Student: The target is a glutaredoxin domain-containing protein from Ardenticatenales.

Target sequence: MNLFQRKRQRPFIYPTERRDIELVMYARTFGCWDQARAEAWLREHSIPYRVVDISREPGAAERLLHWVGYLSVPTFIIARPGEDEPIAPPEPLNGRRPRGLHRGTLITEPSNEQLLAFLLDHKLVAIADNELAV

Starting minibinder: QENLTRREMFMRTYRILREYVSPGELDDYLSQMRSMNARELRIFLDFIREQAAKEDRRRGRGGRRRRQ

Co-folded model of the target and the binder:
Amino acid sequence: MNLFQRKRQRPFIYPTERRDIELVMYARTFGCWDQARAEAWLREHSIPYRVVDISREPGAAERLLHWVGYLSVPTFIIARPGEDEPIAPPEPLNGRRPRGLHRGTLITEPSNEQLLAFLLDHKLVAIADNELAV
Amino acid sequence: QENLTRREMFMRTYRILREYVSPGELDDYLSQMRSMNARELRIFLDFIREQAAKEDRRRGRGGRRRRQ
């Protein structure tokens, strides 16, 4: 049995048709490893996202500093299409470290696993049911 | 070059970055790169190449090459 054809036709993780919200990545022009890794993963799974470059977009660095406390990239938010602010205020940090913390409409410096959980929660991605996924 | 060593990928990434970022930023990148394994550094090199190409188009460097 040739399972490779099934995997190519039905990827394990795929973007949904949801378009009333948008994934926005606050980023730097040359970034860092966390930005490079997340971006590679998003592209591997064909997940749409929009970039806000904090060194070029007016106000972006200030907004990021307000939400996170430092200029942390990549930071992902859930926004209305074309908007650069979260659809609802991010949950407060409550003294916790920001890295990888799901704050409802915002997550900063996530692992690919944490980013997947964040996107599943917002129904921006889905997982295909196949025998290799268990 | 499909089978670059980690050292070769490191040096190529460094040579690209030094043309685009400040010396202080470069030191930060080198510190990050020292902690990457070969697979991670391949991903990072590919990313840096793409960002450099985008930046060249934005700065107009690519445009001067069409006549030279």

Tutor: All structures and outcomes here come from a prediction model, so real binding may differ.

Student: What does Q51S/K54R/R66L do in the first trial?

Tutor: Computed binding goes up sharply, making this the parent. In helix 3, the smaller S51 keeps glutamine's hydrogen bond to the target's T29 backbone and its packing against F30. K54 sat near the target's like-charged R43, whereas R54 grazes T29, so repulsion may ease. Loop position 66 stays out of contact. No single change can take the credit.

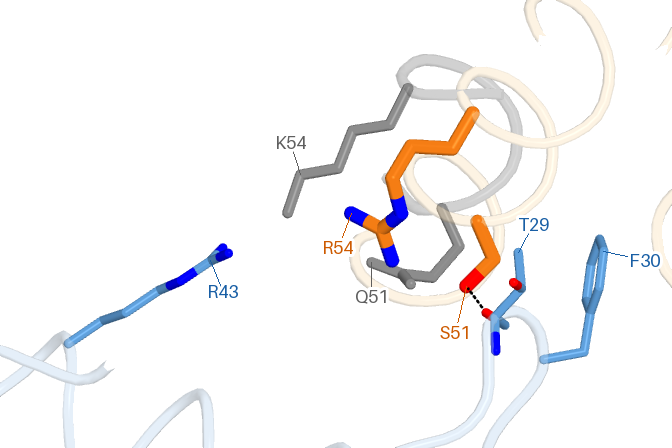
Q51S/K54R beside target T29, F30 and R43, with old side chains gray, new ones orange and target residues blue. Only one of the repeated predictions is pictured each time, with dashes for its possible hydrogen bonds; the description keeps to bonds found in a majority of the models.

Student: What about M36F?

Tutor: It is predicted to be tolerated, with no gain, so the parent stays. Both methionine and phenylalanine in this binder loop lie against the target's W33, which apparently accepts either hydrophobic partner.

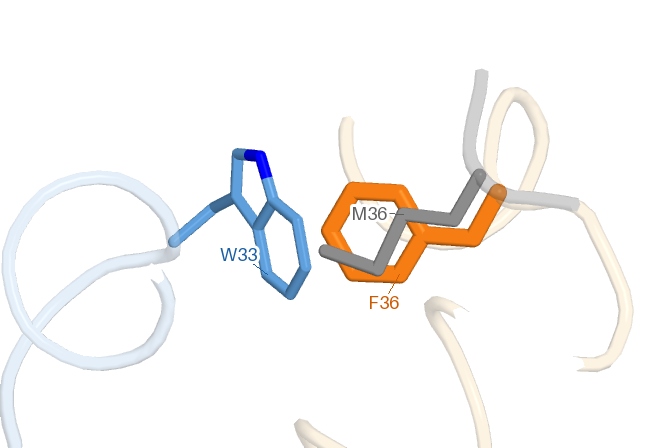
M36F beside target W33.

Student: And R15D/Y29H?

Tutor: The predicted effect is positive, and both changes carry forward. In helix 2, H29 keeps tyrosine's hydrogen bonds to the target's F30 and G31 backbone, but packs against C32 instead of those residues. The binder's Q32 gains packing with target W33, and its F44 with C32. The smaller ring may allow a closer fit, though position 15 in helix 1 could contribute without touching the target.

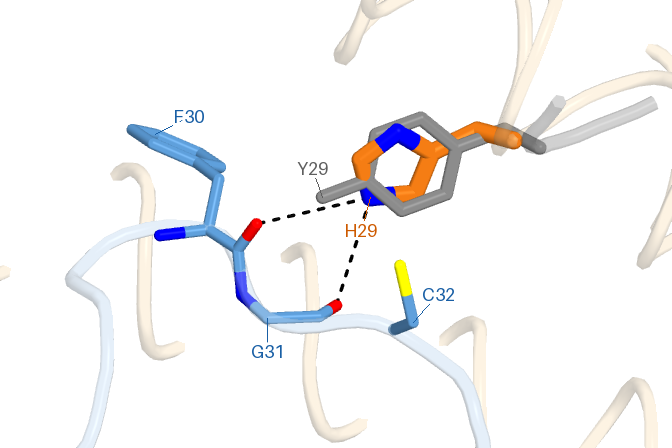
Y29H with target F30, G31 and C32.

Student: How does I48M/A52M/R58W fare?

Tutor: Computed binding is about level, so the parent stands. Along helix 3, position 48 still only brushes the target's F30 and G31, and M52 has less contact with F30 than alanine did. W58 keeps the packing against target R56 without arginine's like charge. Small gains and losses may cancel.

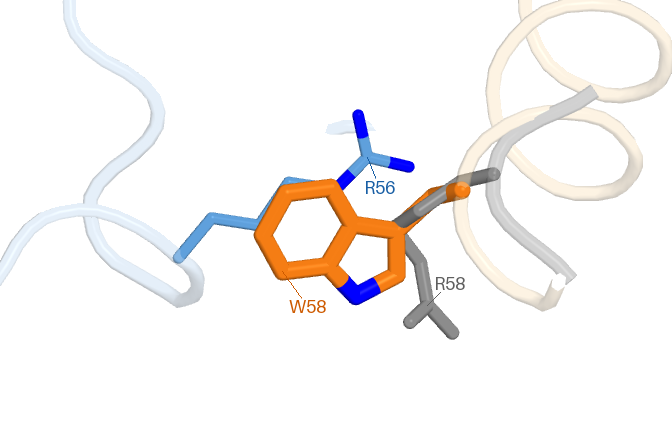
R58W beside target R56.

Student: What happens with F44L/F47M/S51T?

Tutor: It is predicted to destabilize the complex greatly. In helix 3, F44 rested against the target's C32, W33 and A36, while leucine makes only glancing contacts. M47 leaves target G31 and Q35 for E39 and R43, and T51 loses the hydrogen bond to T29. The broad aromatic rings probably cover this surface better, but the changes aren't separated.

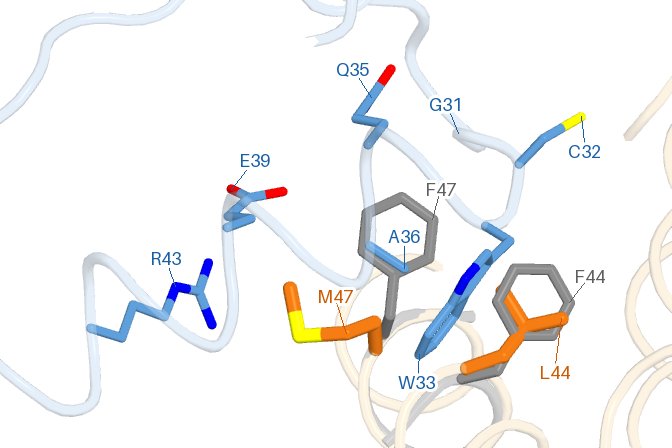
F44L and F47M among target G31, C32, W33, Q35, A36, E39 and R43.

Student: What of L17K/E40Y/R58G?

Tutor: This is predicted to bind far worse, with no reliable placement from which to read new contacts. In the parent, L17 of helix 1 grazes the target's F30, while E40 and R58 of helix 3 lie against W33 and R56. Burying a lysine or loosening the helix with glycine could be costly, but that is conjecture.

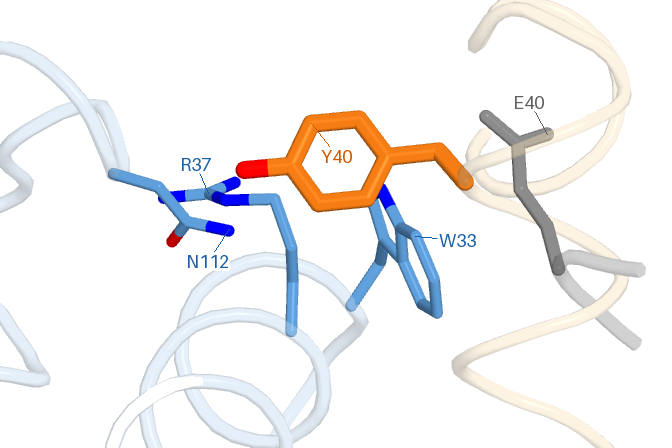
E40Y laid onto the parent's pose, with target W33, R37 and N112.

Student: Does M11R matter?

Tutor: The predicted effect is neutral, and the parent is kept. Neither side chain at this helix 1 position makes lasting contact with the target.

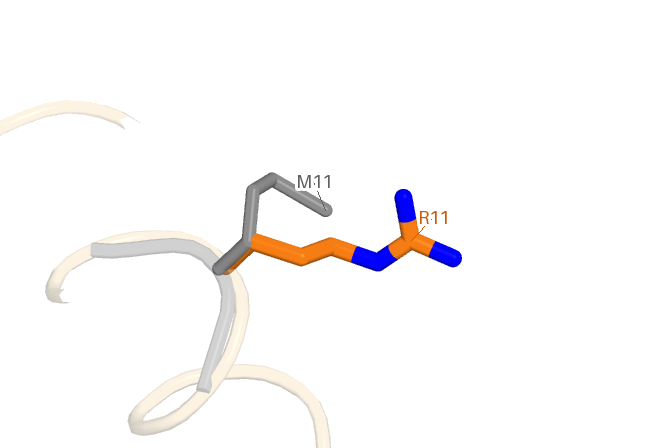
M11R, with no target residue near enough to draw.

Student: What about Q32L/F44V/R58D?

Tutor: Computed binding goes down steeply. In helix 2, leucine cannot make Q32's hydrogen bond to the target's W33 backbone, and lies against C32 instead. V44 keeps contact with target W33 but loses C32 and A36. D58 forms a salt bridge with target R56, yet that attraction seemingly cannot offset the other losses.

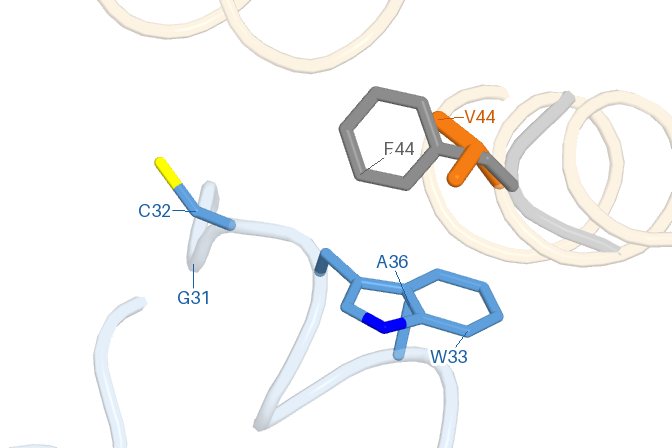
F44V with target G31, C32, W33 and A36.

Student: And E40I/A52Q/R54Q?

Tutor: The predicted effect is strongly negative. I40 lies against the target's W33 as glutamate did, and Q52 loses most of alanine's contact with F30. Q54 no longer reaches the target, whereas the parent's R54 has by now settled near R43. Removing that like-charge pairing ought to help, so the contacts explain little of the drop.

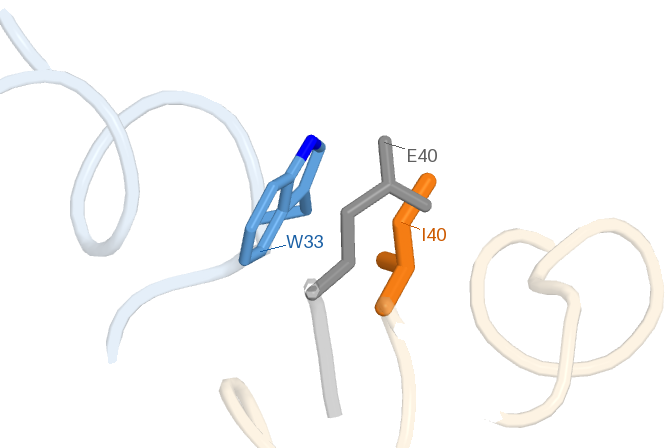
E40I beside target W33.

Student: What does E40L do alone?

Tutor: It is predicted to be very damaging. Leucine still packs against the target's W33, so the contacts don't show why. Since isoleucine and tyrosine here also appear in much poorer variants, I infer that glutamate's charge or polarity matters.

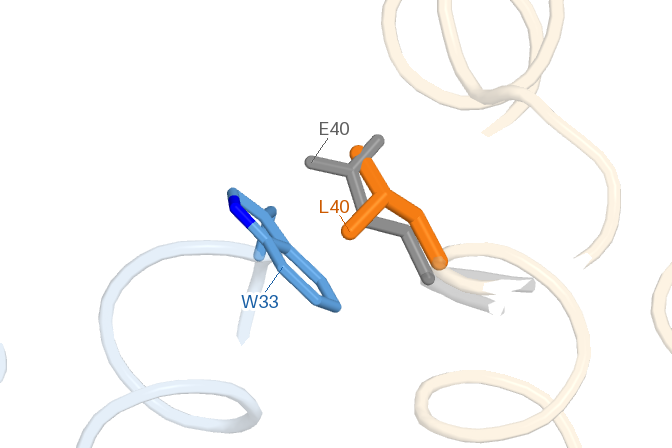
E40L beside target W33.

Student: How about R54H?

Tutor: Computed binding hardly moves, leaving the parent in place. Histidine removes the positive charge near the target's R43 and just brushes R56. That repulsion therefore seems minor, which weakens it as an explanation for the first trial.

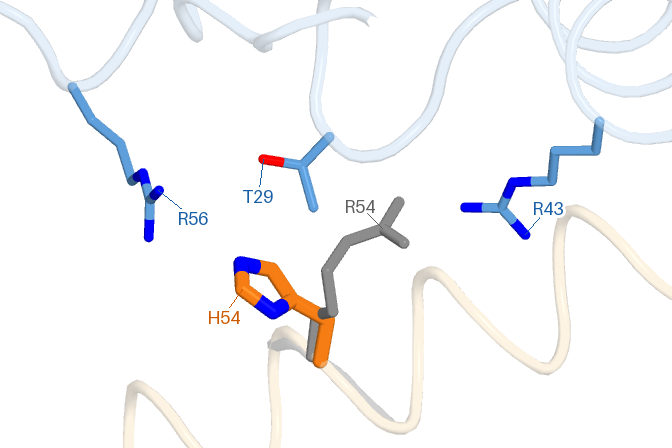
R54H with target T29, R43 and R56.

Student: What comes of Y20M/E50K/E55Q?

Tutor: The variant is predicted to bind much worse. M20 in helix 1 keeps tyrosine's contact with the target's F30, but helix 3 loses its salt bridges. K50 puts a positive charge beside target R43, and neutral Q55 no longer pairs with R56. These arginines probably favor acidic partners, though each change's share is unknown.

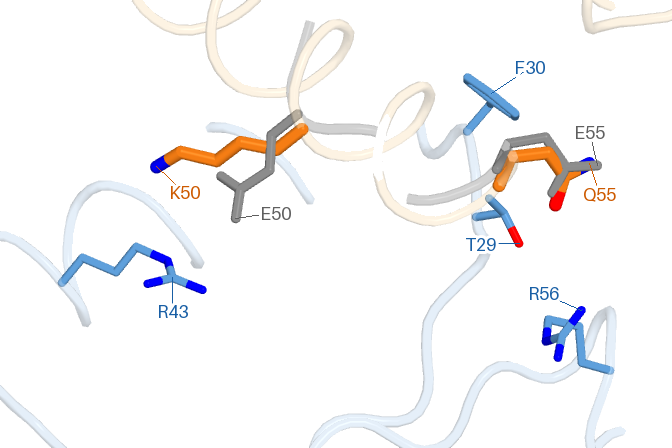
E50K and E55Q with target T29, F30, R43 and R56.

Student: And L17V/E40L/R58D?

Tutor: It is predicted to destabilize the complex severely, and its position on the target is uncertain. The changes replace side chains that met the target's F30, W33 and R56. E40L was costly alone and may account for much of this, so the other two are hard to judge.

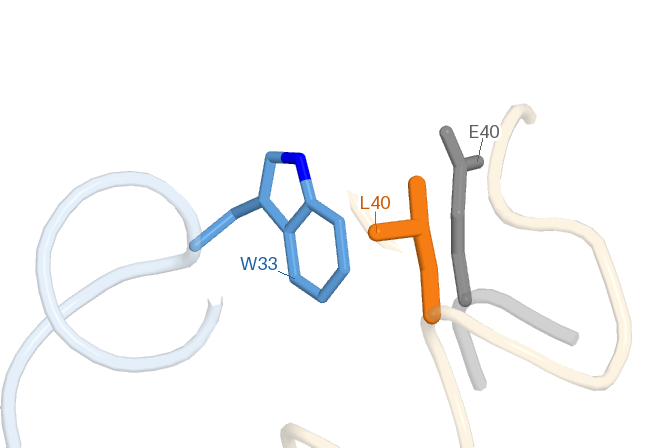
E40L laid onto the parent's pose, beside target W33.

Student: What does V21Y/Q32N/A52P do?

Tutor: Computed binding falls a long way, and no dependable pose emerges. In the parent, loop residue V21 and helix residue A52 both touch the target's F30, while Q32 hydrogen-bonds to the W33 backbone. Tyrosine may crowd the site, asparagine may fall short, and proline may disrupt helix 3.

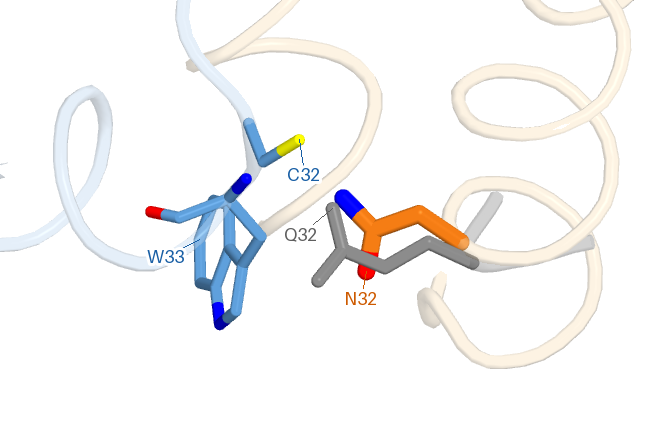
Q32N laid onto the parent's pose, with target C32 and W33.

Student: What about R59L?

Tutor: It is predicted to be tolerated without benefit, so the parent remains. Neither residue at this helix 3 position engages the target. The binder's E50 comes near the target's like-charged E39, at no evident cost.

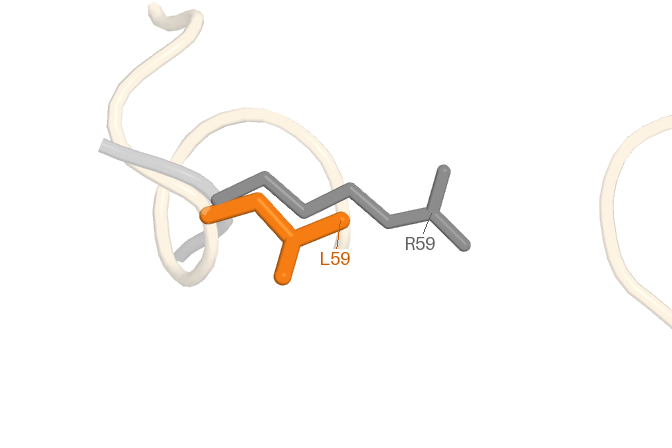
R59L, with no target residue near enough to draw.

Student: How does L17R/E40Y turn out?

Tutor: The predicted effect is heavily negative, with no trustworthy arrangement of the complex. A charged residue replaces the leucine near the target's F30, and a bulky ring replaces the glutamate against W33. This echoes L17K/E40Y/R58G without the glycine, but position 17 never changes alone, so its role is unresolved.

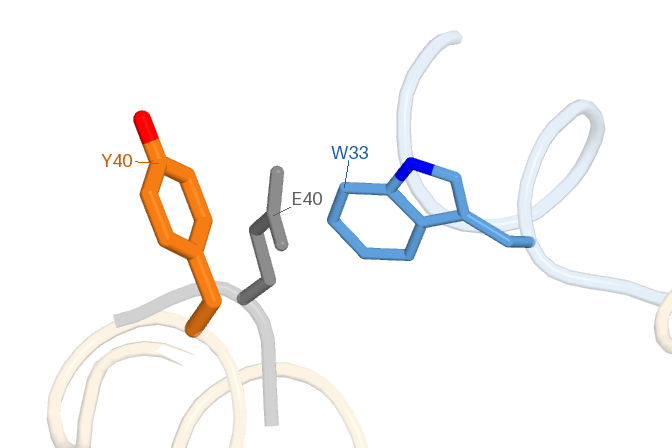
E40Y laid onto the parent's pose, beside target W33.

Student: And F44Y?

Tutor: It is predicted to be advantageous and becomes the parent. Tyrosine keeps the ring's packing against the target's C32, W33 and A36, while the binder's H29, F47 and I48 gain contact with F30. H29 gives up its backbone hydrogen bonds, and Q32 its packing on W33. The added hydroxyl makes no evident hydrogen bond to the target, so the gain may come from resettling around F30.

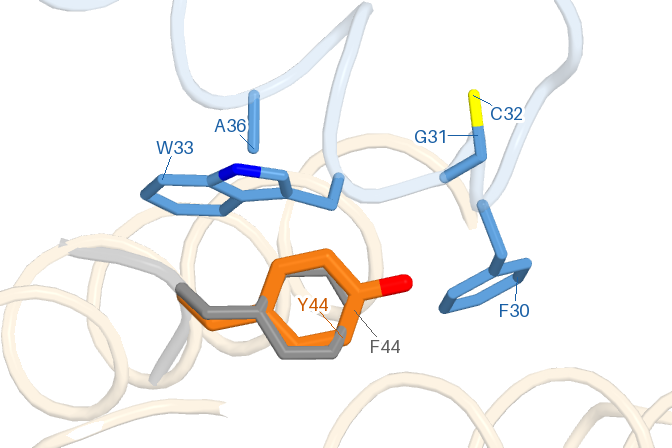
F44Y with target F30, G31, C32, W33 and A36.

Student: Which design is best overall?

Tutor: The one carrying R15D/Y29H/F44Y/Q51S/K54R/R66L, which is predicted to bind far better than the start, with a confidently modelled interface.

Final sequence: QENLTRREMFMRTYDILREYVSPGELDDHLSQMRSMNARELRIYLDFIRESAAREDRRRGRGGRRLRQ

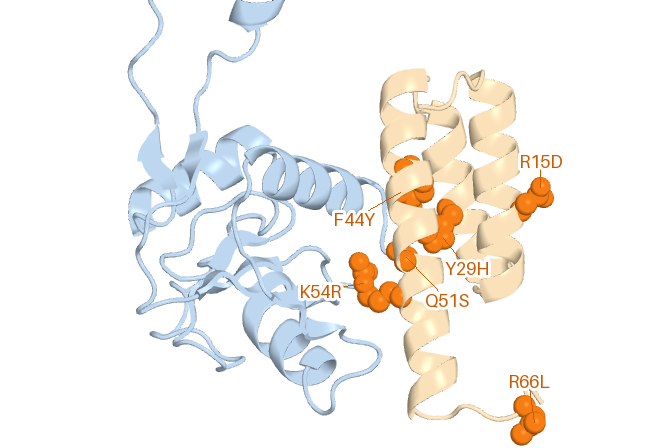
The final complex, with the target pale blue, the binder pale orange and side chains that differ from the start as orange spheres.

Student: So what does this target want from a binder?

Tutor: The predictions favor covering its F30 and W33 and the surface around A36. On the binder, that means an aromatic ring at 44, preferably tyrosine, and probably another at 47. Y20, V21, H29 and I48 gather around target F30, while I43 and methionine or phenylalanine at 36 meet W33.

They also favor keeping the binder's polar contacts: Q32 and S51 bond to the target backbone at W33 and T29, and E50 and E55 pair with R43 and R56. Binder positions 11, 54 and 59 appear more forgiving.

The clearest thing to avoid is replacing E40 with a hydrophobic residue such as leucine. On evidence from combined changes, the predictions also disfavor smaller side chains at 44, losing the acids at 50 and 55, a positive charge at 17, and proline within helix 3.